# Side-chain changes in an antibody Fv directed at an ABM domain protein

Target, an ABM domain-containing protein from Chloroflexota: MYASIRKYYIIPGTLEELLRRVQEGFVPLISQIPGFRAYYVLEVRNDEVLSISIFDTQAGAEESVRRSADWVAKYLDSFLQGLPEIIVGQVRVQSSRMSFQ

Starting Fv, heavy chain (HC) and light chain (LC) variable domains: VH: EVQLQQSGPELEKPGASVKISCMASGYTFTDHYMNWVKQSNGKSLEWIGNIDAEDGDTRYNQKFKDKATLTVDKSSSTAYMQLKSLTSEDSAVYYCARSQRRPGRLQPLDYWGQGTSVTVSS VL: DIVMTQSPATLSVTPGDRVSLSCRASQSVGLFLHWYQQKSHESPRLLIKYASYSVIPSRFSGSGSGSDFTLSINSVEPEDVGVYYCQNTKGPVGTFGSGTKLEIK

Folding the sequences together gives this model.
């Protein structure tokens, strides 16, 4: 299982519209990538957003970085101060709430 | 407090070189870009280029690519700009100015040095 | 290069006046437009970034997007005398406007 972490610096005051576009446009796209597990967008500060994508495979995580770059360039470029900082890594320890049986 | 302290005025002959220093304090030097700006005749501002204080990577305005060379010394938190082959057109005030370290796009210049006057005698 | 045109070149005002300084880009720069103030014998100082974000709360406010931008001073004070520059950071060279000089009558 692999995680992709992307940190974006955004133009102050554009957060709500950015989040709306992500929810409506990007979430459907990333959810269709094979091995998709979870996606989170964190408001870190007024001008900092961090996204976390979880995939079964390294290939899925790497595909999500490529699809994110293309989608962000097309739909969010005017909201971003610059290119994101990106980390991809293997999950070695995990814990989550189990489904009820 | 963020401060950028530049070296003093320079008077040079045509064809000479000059190296201007910009010593930074009050922030983590390697977390930012250092930019250089030329001001001609007390009015016209031109961006010369910038340097990533962490890895020394540079970006230049094409107009200045063969004129200016940007370097940093991380151990002294100092940025440098060398101007070569000076002509009277190089007479100006030169500023260093800090920007946030955001790859891929130029950033606004949030703190400026006091300026260094360069005069090239004819 | 994106050309930045500022108007007027000089603006003479009375303390207390509300004033507006214009900056026009030759092509759209989105929100990648910043304003600087340079007082006599000083270096420039960042006032507004990204069209409307005030770096320090003040009497200065910015507006506009795309190619037409305005810096507004709600009530001019004598210490506001200086030259005001806009700069776009959409283009590769961060072009500045030629400046608007603000004077007190």
């Amino acid at each position: 299982m692999y995680a992709s972490i992307r940190k974006y610096y955004i133009i102050p005051g554009t957060l709500e519209e950015l989040l709306r576009r992500v929810q409506e446009g990007f979430v459907p796209l990333i959810s269709q990538i094979p091995g998709f597990r979870a996606y989170y967008v964190l408001e870190v500060r007024n001008d900092e957003v961090l996204s976390i994508s979880i995939f079964d495979t390294q290939a899925g995580a790497e595909e999500s970085v490529r699809r994110s770059a293309d989608w962000v360039a097309k739909y969010l470029d005017s909201f971003l101060q610059g290119l994101p900082e990106i980390i991809v890594g293997q999950v070695r320890v995990q814990s989550s709430r189990m489904s009820f049986q | 407090e963020v401060q950028l302290q530049q070296s003093g005025p320079e008077l040079e002959k045509p064809g000479a070189s000059v190296k201007i220093s910009c010593m930074a304090s009050g922030y983590t030097f390697t977390d930012h870009y250092m930019n250089w700006v030329k001001q001609s005749n007390g009015k016209s501002l031109e961006w010369i280029g910038n340097i990533d204080a962490e890895d020394g990577d540079t970006r230049y305005n094409q107009k200045f690519k063969d004129k200016a060379t940007l370097t940093v010394d991380k151990s002294s938190s100092t940025a440098y700009m060398q101007l070569k082959s000076l002509t009277s057109e190089d007479s100006a005030v030169y500023y260093c100015a800090r920007s946030q370290r955001r790859p891929g796009r130029l950033q606004p210049l949030d703190y400026w040095g006091q300026g260094t006057s360069v005069t090239v005698s004819s | 290069d994106i050309v930045m045109t500022q108007s007027p070149a000089t603006l003479s005002v009375t303390p207390g006046d509300r004033v507006s300084l214009s900056c026009r880009a030759s092509q759209s720069v989105g929100l990648f437009l910043h304003w600087y103030q340079q007082k006599s014998h000083e270096s420039p100082r960042l006032l507004i970034k990204y069209a409307s974000y005030s770096v320090i709360p003040s009497r200065f406010s910015g507006s506009g997007s795309g190619s037409d931008f305005t810096l507004s001073i709600n009530s001019v004070e004598p210490e506001d005398v200086g030259v005001y520059y806009c700069q776009n950071t959409k283009g590769p060279v961060g072009t500045f406007g030629s400046g608007t000089k603000l004077e007190i009558k």

The site on the target comprises Tyr9 on a strand, the nearby loop residues Ile11 and Pro12, and the stretch from helical Asp77 and Ser78 through the loop at Leu80 to Leu83. Numbering runs sequentially along each chain, and residues without an HC or LC label belong to the target. All structures and binding outcomes here are computed rather than measured.

In the starting complex, CDR-H3 supplies mostly polar contacts. HC Arg102 lies against Tyr9 and hydrogen-bonds to Gln81, whose backbone also bonds to HC Gln107. HC Pro103 makes a main-chain hydrogen bond with Leu83, and HC Arg105 rests on Gln81 while forming a salt bridge with Asp77.

LC Lys90 also pairs with Asp77. LC Leu31, Phe32 and Tyr50 surround Ile11, with LC Phe32 extending to Ser78 and Leu80 and LC Tyr50 to Pro12 and Gln81. LC Tyr53 sits on Pro12. Each mutant is made from, and compared with, the best design so far, called the parent.

## HC D57E/P103H/R105Y

The binder with HC D57E/P103H/R105Y is expected to bind the target less avidly than the parent. HC Tyr105 only grazes Asp77 and Gln81, so the arginine's salt bridge and packing are gone, and LC Phe32 loses contact with Ser78 and Leu80. These losses plausibly explain the decline. HC His103 keeps the main-chain bond to Leu83, while HC position 57, in CDR-H2, makes no lasting contact with either side chain.

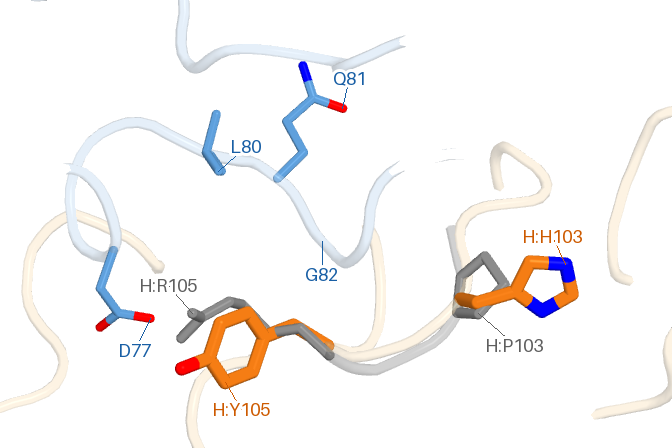
HC R105Y and P103H near Asp77, Leu80, Gln81 and Gly82, with old side chains in gray, new ones in orange and target residues in blue. Throughout, dashed lines are the polar contacts of just the one model drawn; some don't hold up in repeat predictions, and the text doesn't count them.

## LC F32W/Y50V/Y53F

If LC F32W/Y50V/Y53F is engineered into this binder, the target is predicted to find it a far looser partner. No reliable complex emerges, so only the parent's contacts can guide interpretation. Together the changes reshape the aromatic surface over Ile11 and Pro12. Tryptophan adds bulk, valine removes a broad ring and phenylalanine drops a hydroxyl, but their effects cannot be separated.

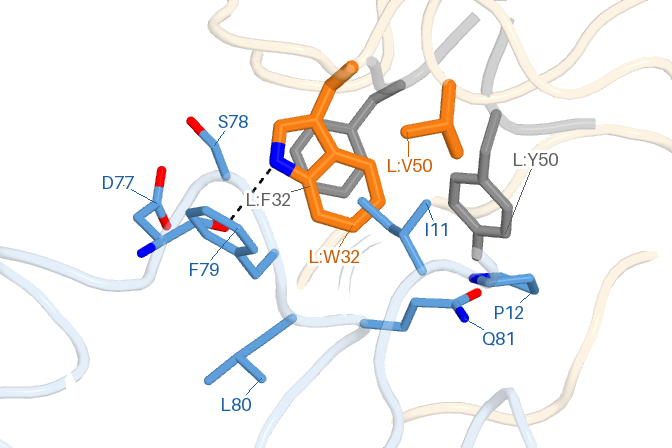
LC F32W and Y50V near Ile11, Pro12 and the Asp77 to Gln81 stretch.

## HC R105F and LC Y53F

Following HC R105F and LC Y53F, the target is expected to be bound far worse than by the parent. The binding geometry is again uncertain. Phenylalanine offers Asp77 neither the charge nor the hydrogen-bond donors of HC Arg105, which may matter more than the hydroxyl removed from the LC ring over Pro12.

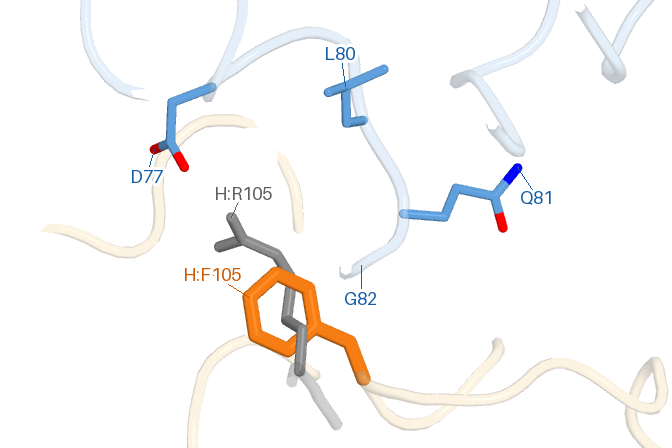
HC R105F near Asp77, Leu80, Gln81 and Gly82.

## HC R102G/Q107D and LC F32M

The binder with HC R102G/Q107D and LC F32M is predicted to bind far less avidly than the parent. It cannot be placed on the target with confidence. Glycine removes the side chain that spans Tyr9 and Gln81, and aspartate is shorter than HC Gln107 and lacks its amide donor, so the hydrogen bonds to Gln81 are at risk. Methionine also replaces the ring against Ile11, Ser78 and Leu80 with a flexible chain.

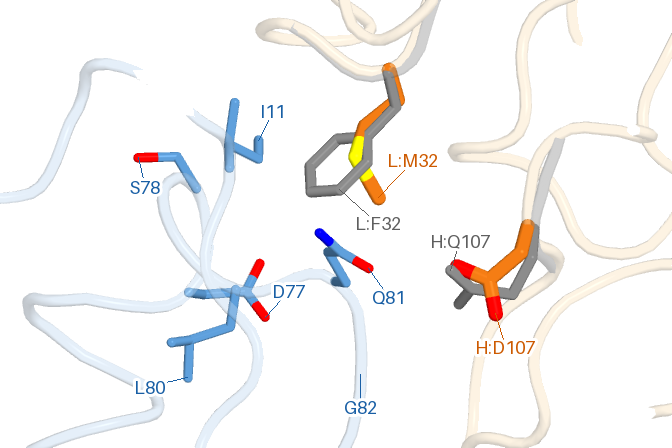
LC F32M and HC Q107D, laid onto the parent's pose, near Ile11, Asp77, Ser78, Leu80, Gln81 and Gly82.

## HC R102W and LC Y53R

With HC R102W and LC Y53R engineered in, the target is predicted to find the binder a much looser partner than the parent. The complex is too uncertain to assign contacts. A rigid indole may be unable to lie on Tyr9 and bond to Gln81 as HC Arg102 does, and the LC change puts a charge where a ring covered nonpolar Pro12.

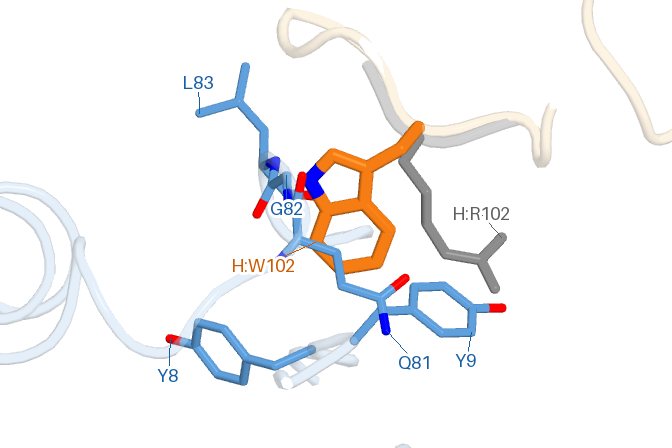
HC R102W, laid onto the parent's pose, near Tyr8, Tyr9, Gln81, Gly82 and Leu83.

## LC F32K/Y50W

Following LC F32K/Y50W, the target is predicted to be bound better than by the parent. LC Lys32 gives up the phenylalanine's packing for a salt bridge with Asp77 and a hydrogen bond to the Leu80 backbone. An amine suits this spot, since carbonyls near the end of a helix often lack partners. LC Trp50 keeps the contacts with Ile11, Pro12 and Gln81 using a larger ring.

CDR-H3 also makes closer contact, with HC Pro103 now against Leu83 and Glu85 and HC Arg105 against Gly82. Either change could drive the gain, and both are carried forward in the new parent.

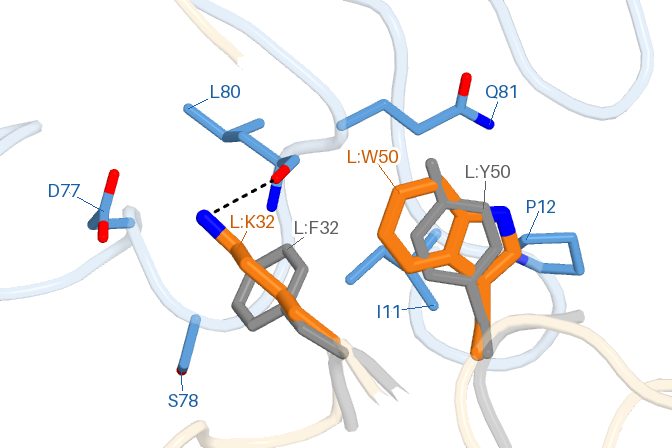
LC F32K and Y50W near Ile11, Pro12, Asp77, Ser78, Leu80 and Gln81.

## HC R105Y and LC K32L

The binder with HC R105Y and LC K32L is expected to bind much less avidly than the parent. No dependable pose is found. Both original residues form salt bridges with Asp77, and leucine also cannot replace the lysine's bond to the Leu80 backbone. Withdrawing these positive charges together may leave this part of the target poorly complemented.

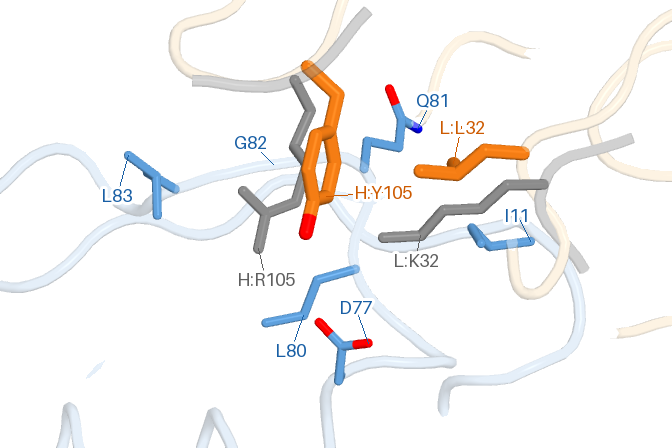
HC R105Y and LC K32L near Ile11, Asp77 and Leu80 to Leu83.

## LC L31R/Y53L

If LC L31R/Y53L is introduced, the target is predicted to find the binder a looser partner. LC Arg31 still touches Ile11 and additionally reaches Thr14, while LC Leu53 stays on Pro12, so the contacts do not explain the decline. One possibility is that a charged side chain is costly to bury beside Ile11.

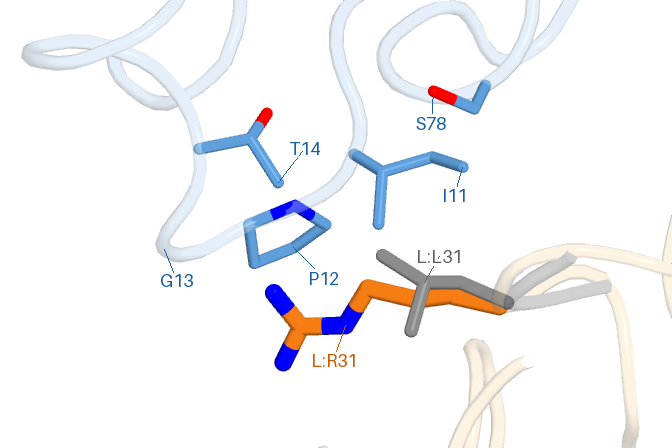
LC L31R near Ile11 to Thr14 and Ser78.

## HC P103H/R105Y and LC Y53N

Following HC P103H/R105Y and LC Y53N, the target is expected to be bound better than by the parent. HC Tyr105 packs against Asp77 and hydrogen-bonds to it, replacing the arginine's salt bridge and its packing along Gln81 to Leu83. HC His103 retains the main-chain bond but not the proline's packing on Leu83 and Glu85. LC Asn53 still meets Pro12. LC Lys32 loses its salt bridge and bonds to the backbone of Asp77 and Leu80.

With so much contact lost, the gain is not readily explained. The same HC pair appeared in the first mutant, where the tyrosine hardly reached Asp77, so its fit probably depends on the surrounding LC residues. This mutant becomes the parent.

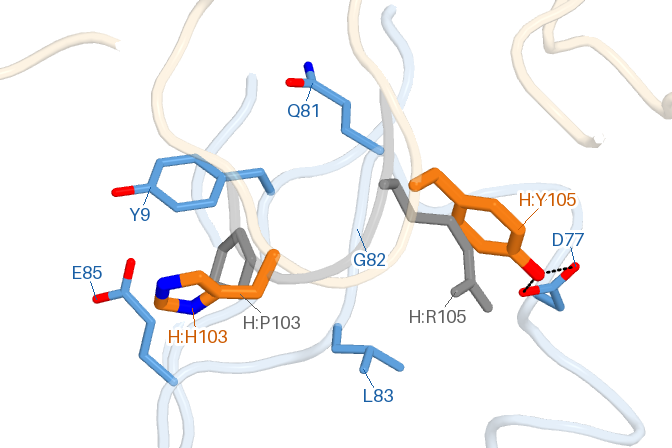
HC R105Y and P103H near Tyr9, Asp77, Gln81, Gly82, Leu83 and Glu85.

## LC L31K/W50Y

The binder with LC L31K/W50Y is predicted to bind far less avidly than the parent. LC Lys31 scarcely reaches Ile11, on which the leucine packed. LC Tyr50 holds Ile11 and Gln81 but misses Pro12. Thinner nonpolar cover over this loop is a likely cause, with the share of each change unresolved.

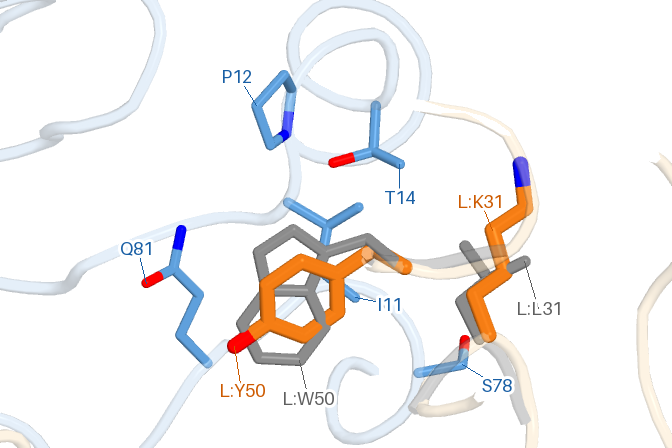
LC W50Y and L31K near Ile11, Pro12, Thr14, Ser78 and Gln81.

## HC Y105L and LC L31I/N53E

If HC Y105L and LC L31I/N53E are engineered in, the target is expected to find the binder a far looser partner. The mutant yields no trustworthy complex. Leucine cannot make the tyrosine's hydrogen bond to Asp77, isoleucine alters the shape presented to Ile11, and glutamate brings a charge next to Pro12. Any of these could contribute.

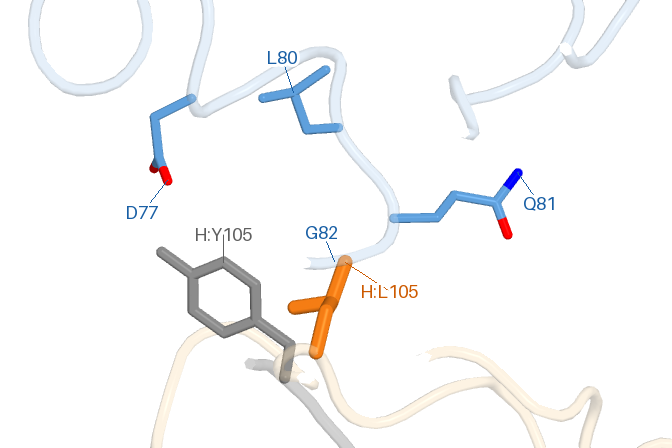
HC Y105L near Asp77, Leu80, Gln81 and Gly82.

## LC K32D/W50Y/K90L

Following LC K32D/W50Y/K90L, the target is predicted to be bound much worse than by the parent. Its placement is unreliable, but the chemistry suggests a reason. Aspartate cannot donate the backbone hydrogen bonds made by LC Lys32 and may repel Asp77, which also loses its salt-bridge partner, LC Lys90. The ring over Ile11 shrinks as well.

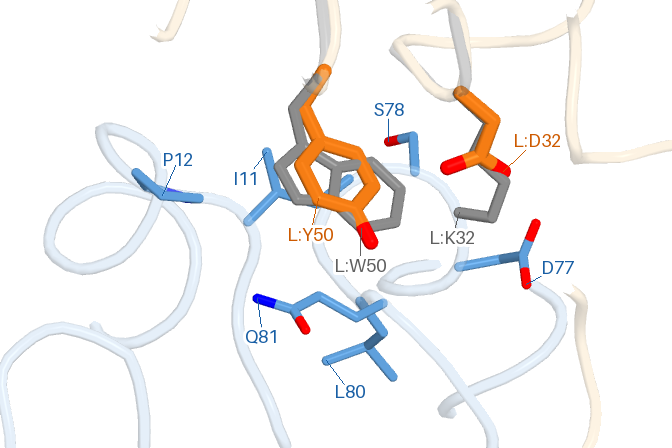
LC K32D and W50Y, laid onto the parent's pose, near Ile11, Pro12, Asp77, Ser78, Leu80 and Gln81.

## HC R102Y and LC L31A

The binder with HC R102Y and LC L31A is expected to bind far less avidly than the parent. HC Tyr102 lies against Tyr9 and Gln81 but lacks the arginine's hydrogen bond to Gln81. LC Ala31 only brushes Ile11 and Ser78, apparently too short to pack as leucine does. The mutant thus weakens both a polar and a nonpolar contact.

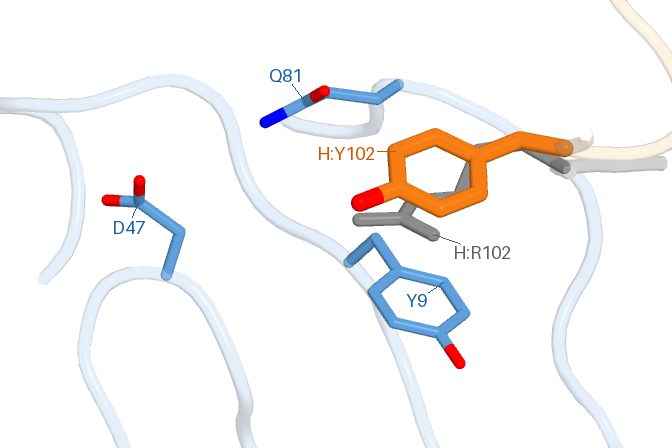
HC R102Y near Tyr9, Asp47 and Gln81.

## HC R101K/H103M

With HC R101K/H103M engineered in, the target is predicted to find the binder a tighter partner than the parent. HC Met103 preserves the main-chain bond to Leu83 and adds packing on Leu83 and Glu85, as suits a flexible nonpolar side chain. HC Tyr105 gains contact with Gly82. Neither residue at HC position 101 engages the target consistently, so methionine is the more direct explanation, although the lysine could influence the loop's shape. Both changes pass into the new parent.

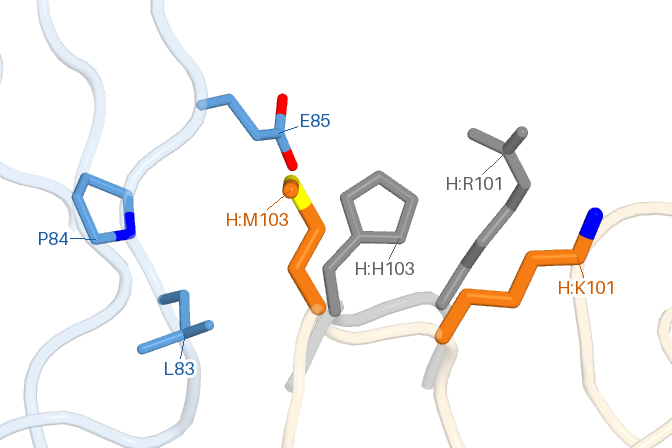
HC H103M and R101K, shown with Leu83, Pro84 and Glu85.

## HC M103P and LC N53Y/K90N

Following HC M103P and LC N53Y/K90N, the target is expected to be bound worse than by the parent. HC Pro103 makes the same contacts as methionine, and LC Tyr53 stays on Pro12. LC Asn90, however, makes no steady contact in place of the lysine's salt bridge with Asp77. That loss is the most evident cause, and a new salt bridge between HC Arg102 and Asp47 does not appear to compensate.

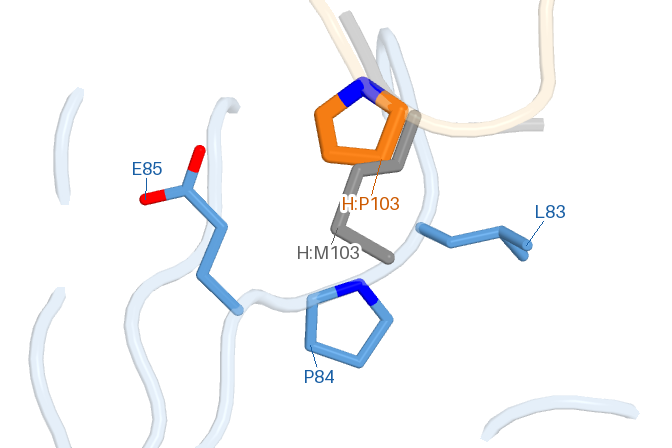
HC M103P near Leu83, Pro84 and Glu85.

## The resulting design

The best design carries HC R101K/P103M/R105Y and LC F32K/Y50W/Y53N relative to the start. Its interface is modelled with confidence, and it is predicted to bind far better than the starting Fv.

Final sequence: VH: EVQLQQSGPELEKPGASVKISCMASGYTFTDHYMNWVKQSNGKSLEWIGNIDAEDGDTRYNQKFKDKATLTVDKSSSTAYMQLKSLTSEDSAVYYCARSQKRMGYLQPLDYWGQGTSVTVSS VL: DIVMTQSPATLSVTPGDRVSLSCRASQSVGLKLHWYQQKSHESPRLLIKWASNSVIPSRFSGSGSGSDFTLSINSVEPEDVGVYYCQNTKGPVGTFGSGTKLEIK

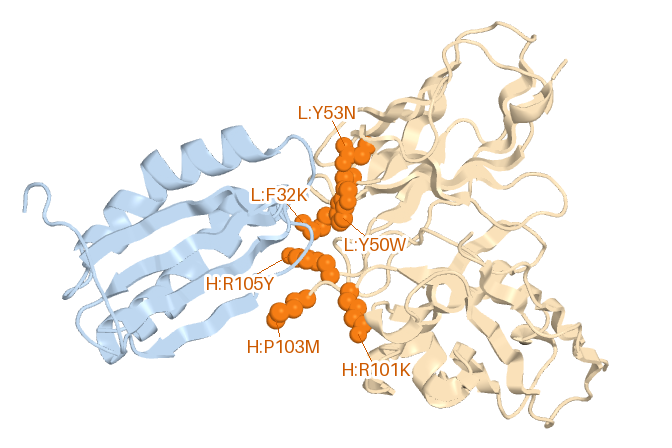
The whole final complex, with the target in pale blue, the binder in pale orange and side chains that differ from the start as orange spheres.

## What the target wants from a binder

Every mutant combines changes, so preferences at single positions remain inferences. Around Asp77, the predictions favor hydrogen-bond donors and positive charge. LC Lys90 supplies the salt bridge, LC Lys32 bonds to the backbone of Asp77 and Leu80, and HC position 105 takes arginine or, with suitable neighbors, tyrosine. Gln81 is best served by keeping HC Arg102, which also covers Tyr9, and HC Gln107.

Elsewhere the predictions favor nonpolar packing, with LC Leu31 and Trp50 on Ile11 and HC Met103 on Leu83 and Glu85. The main-chain bond from HC position 103 survives with proline, histidine or methionine. Asparagine suffices at LC position 53 beside Pro12.

The predictions argue against purely nonpolar side chains at HC position 105, an acid at LC position 32, replacing LC Lys90 or HC Arg102, and charged or very small residues at LC position 31.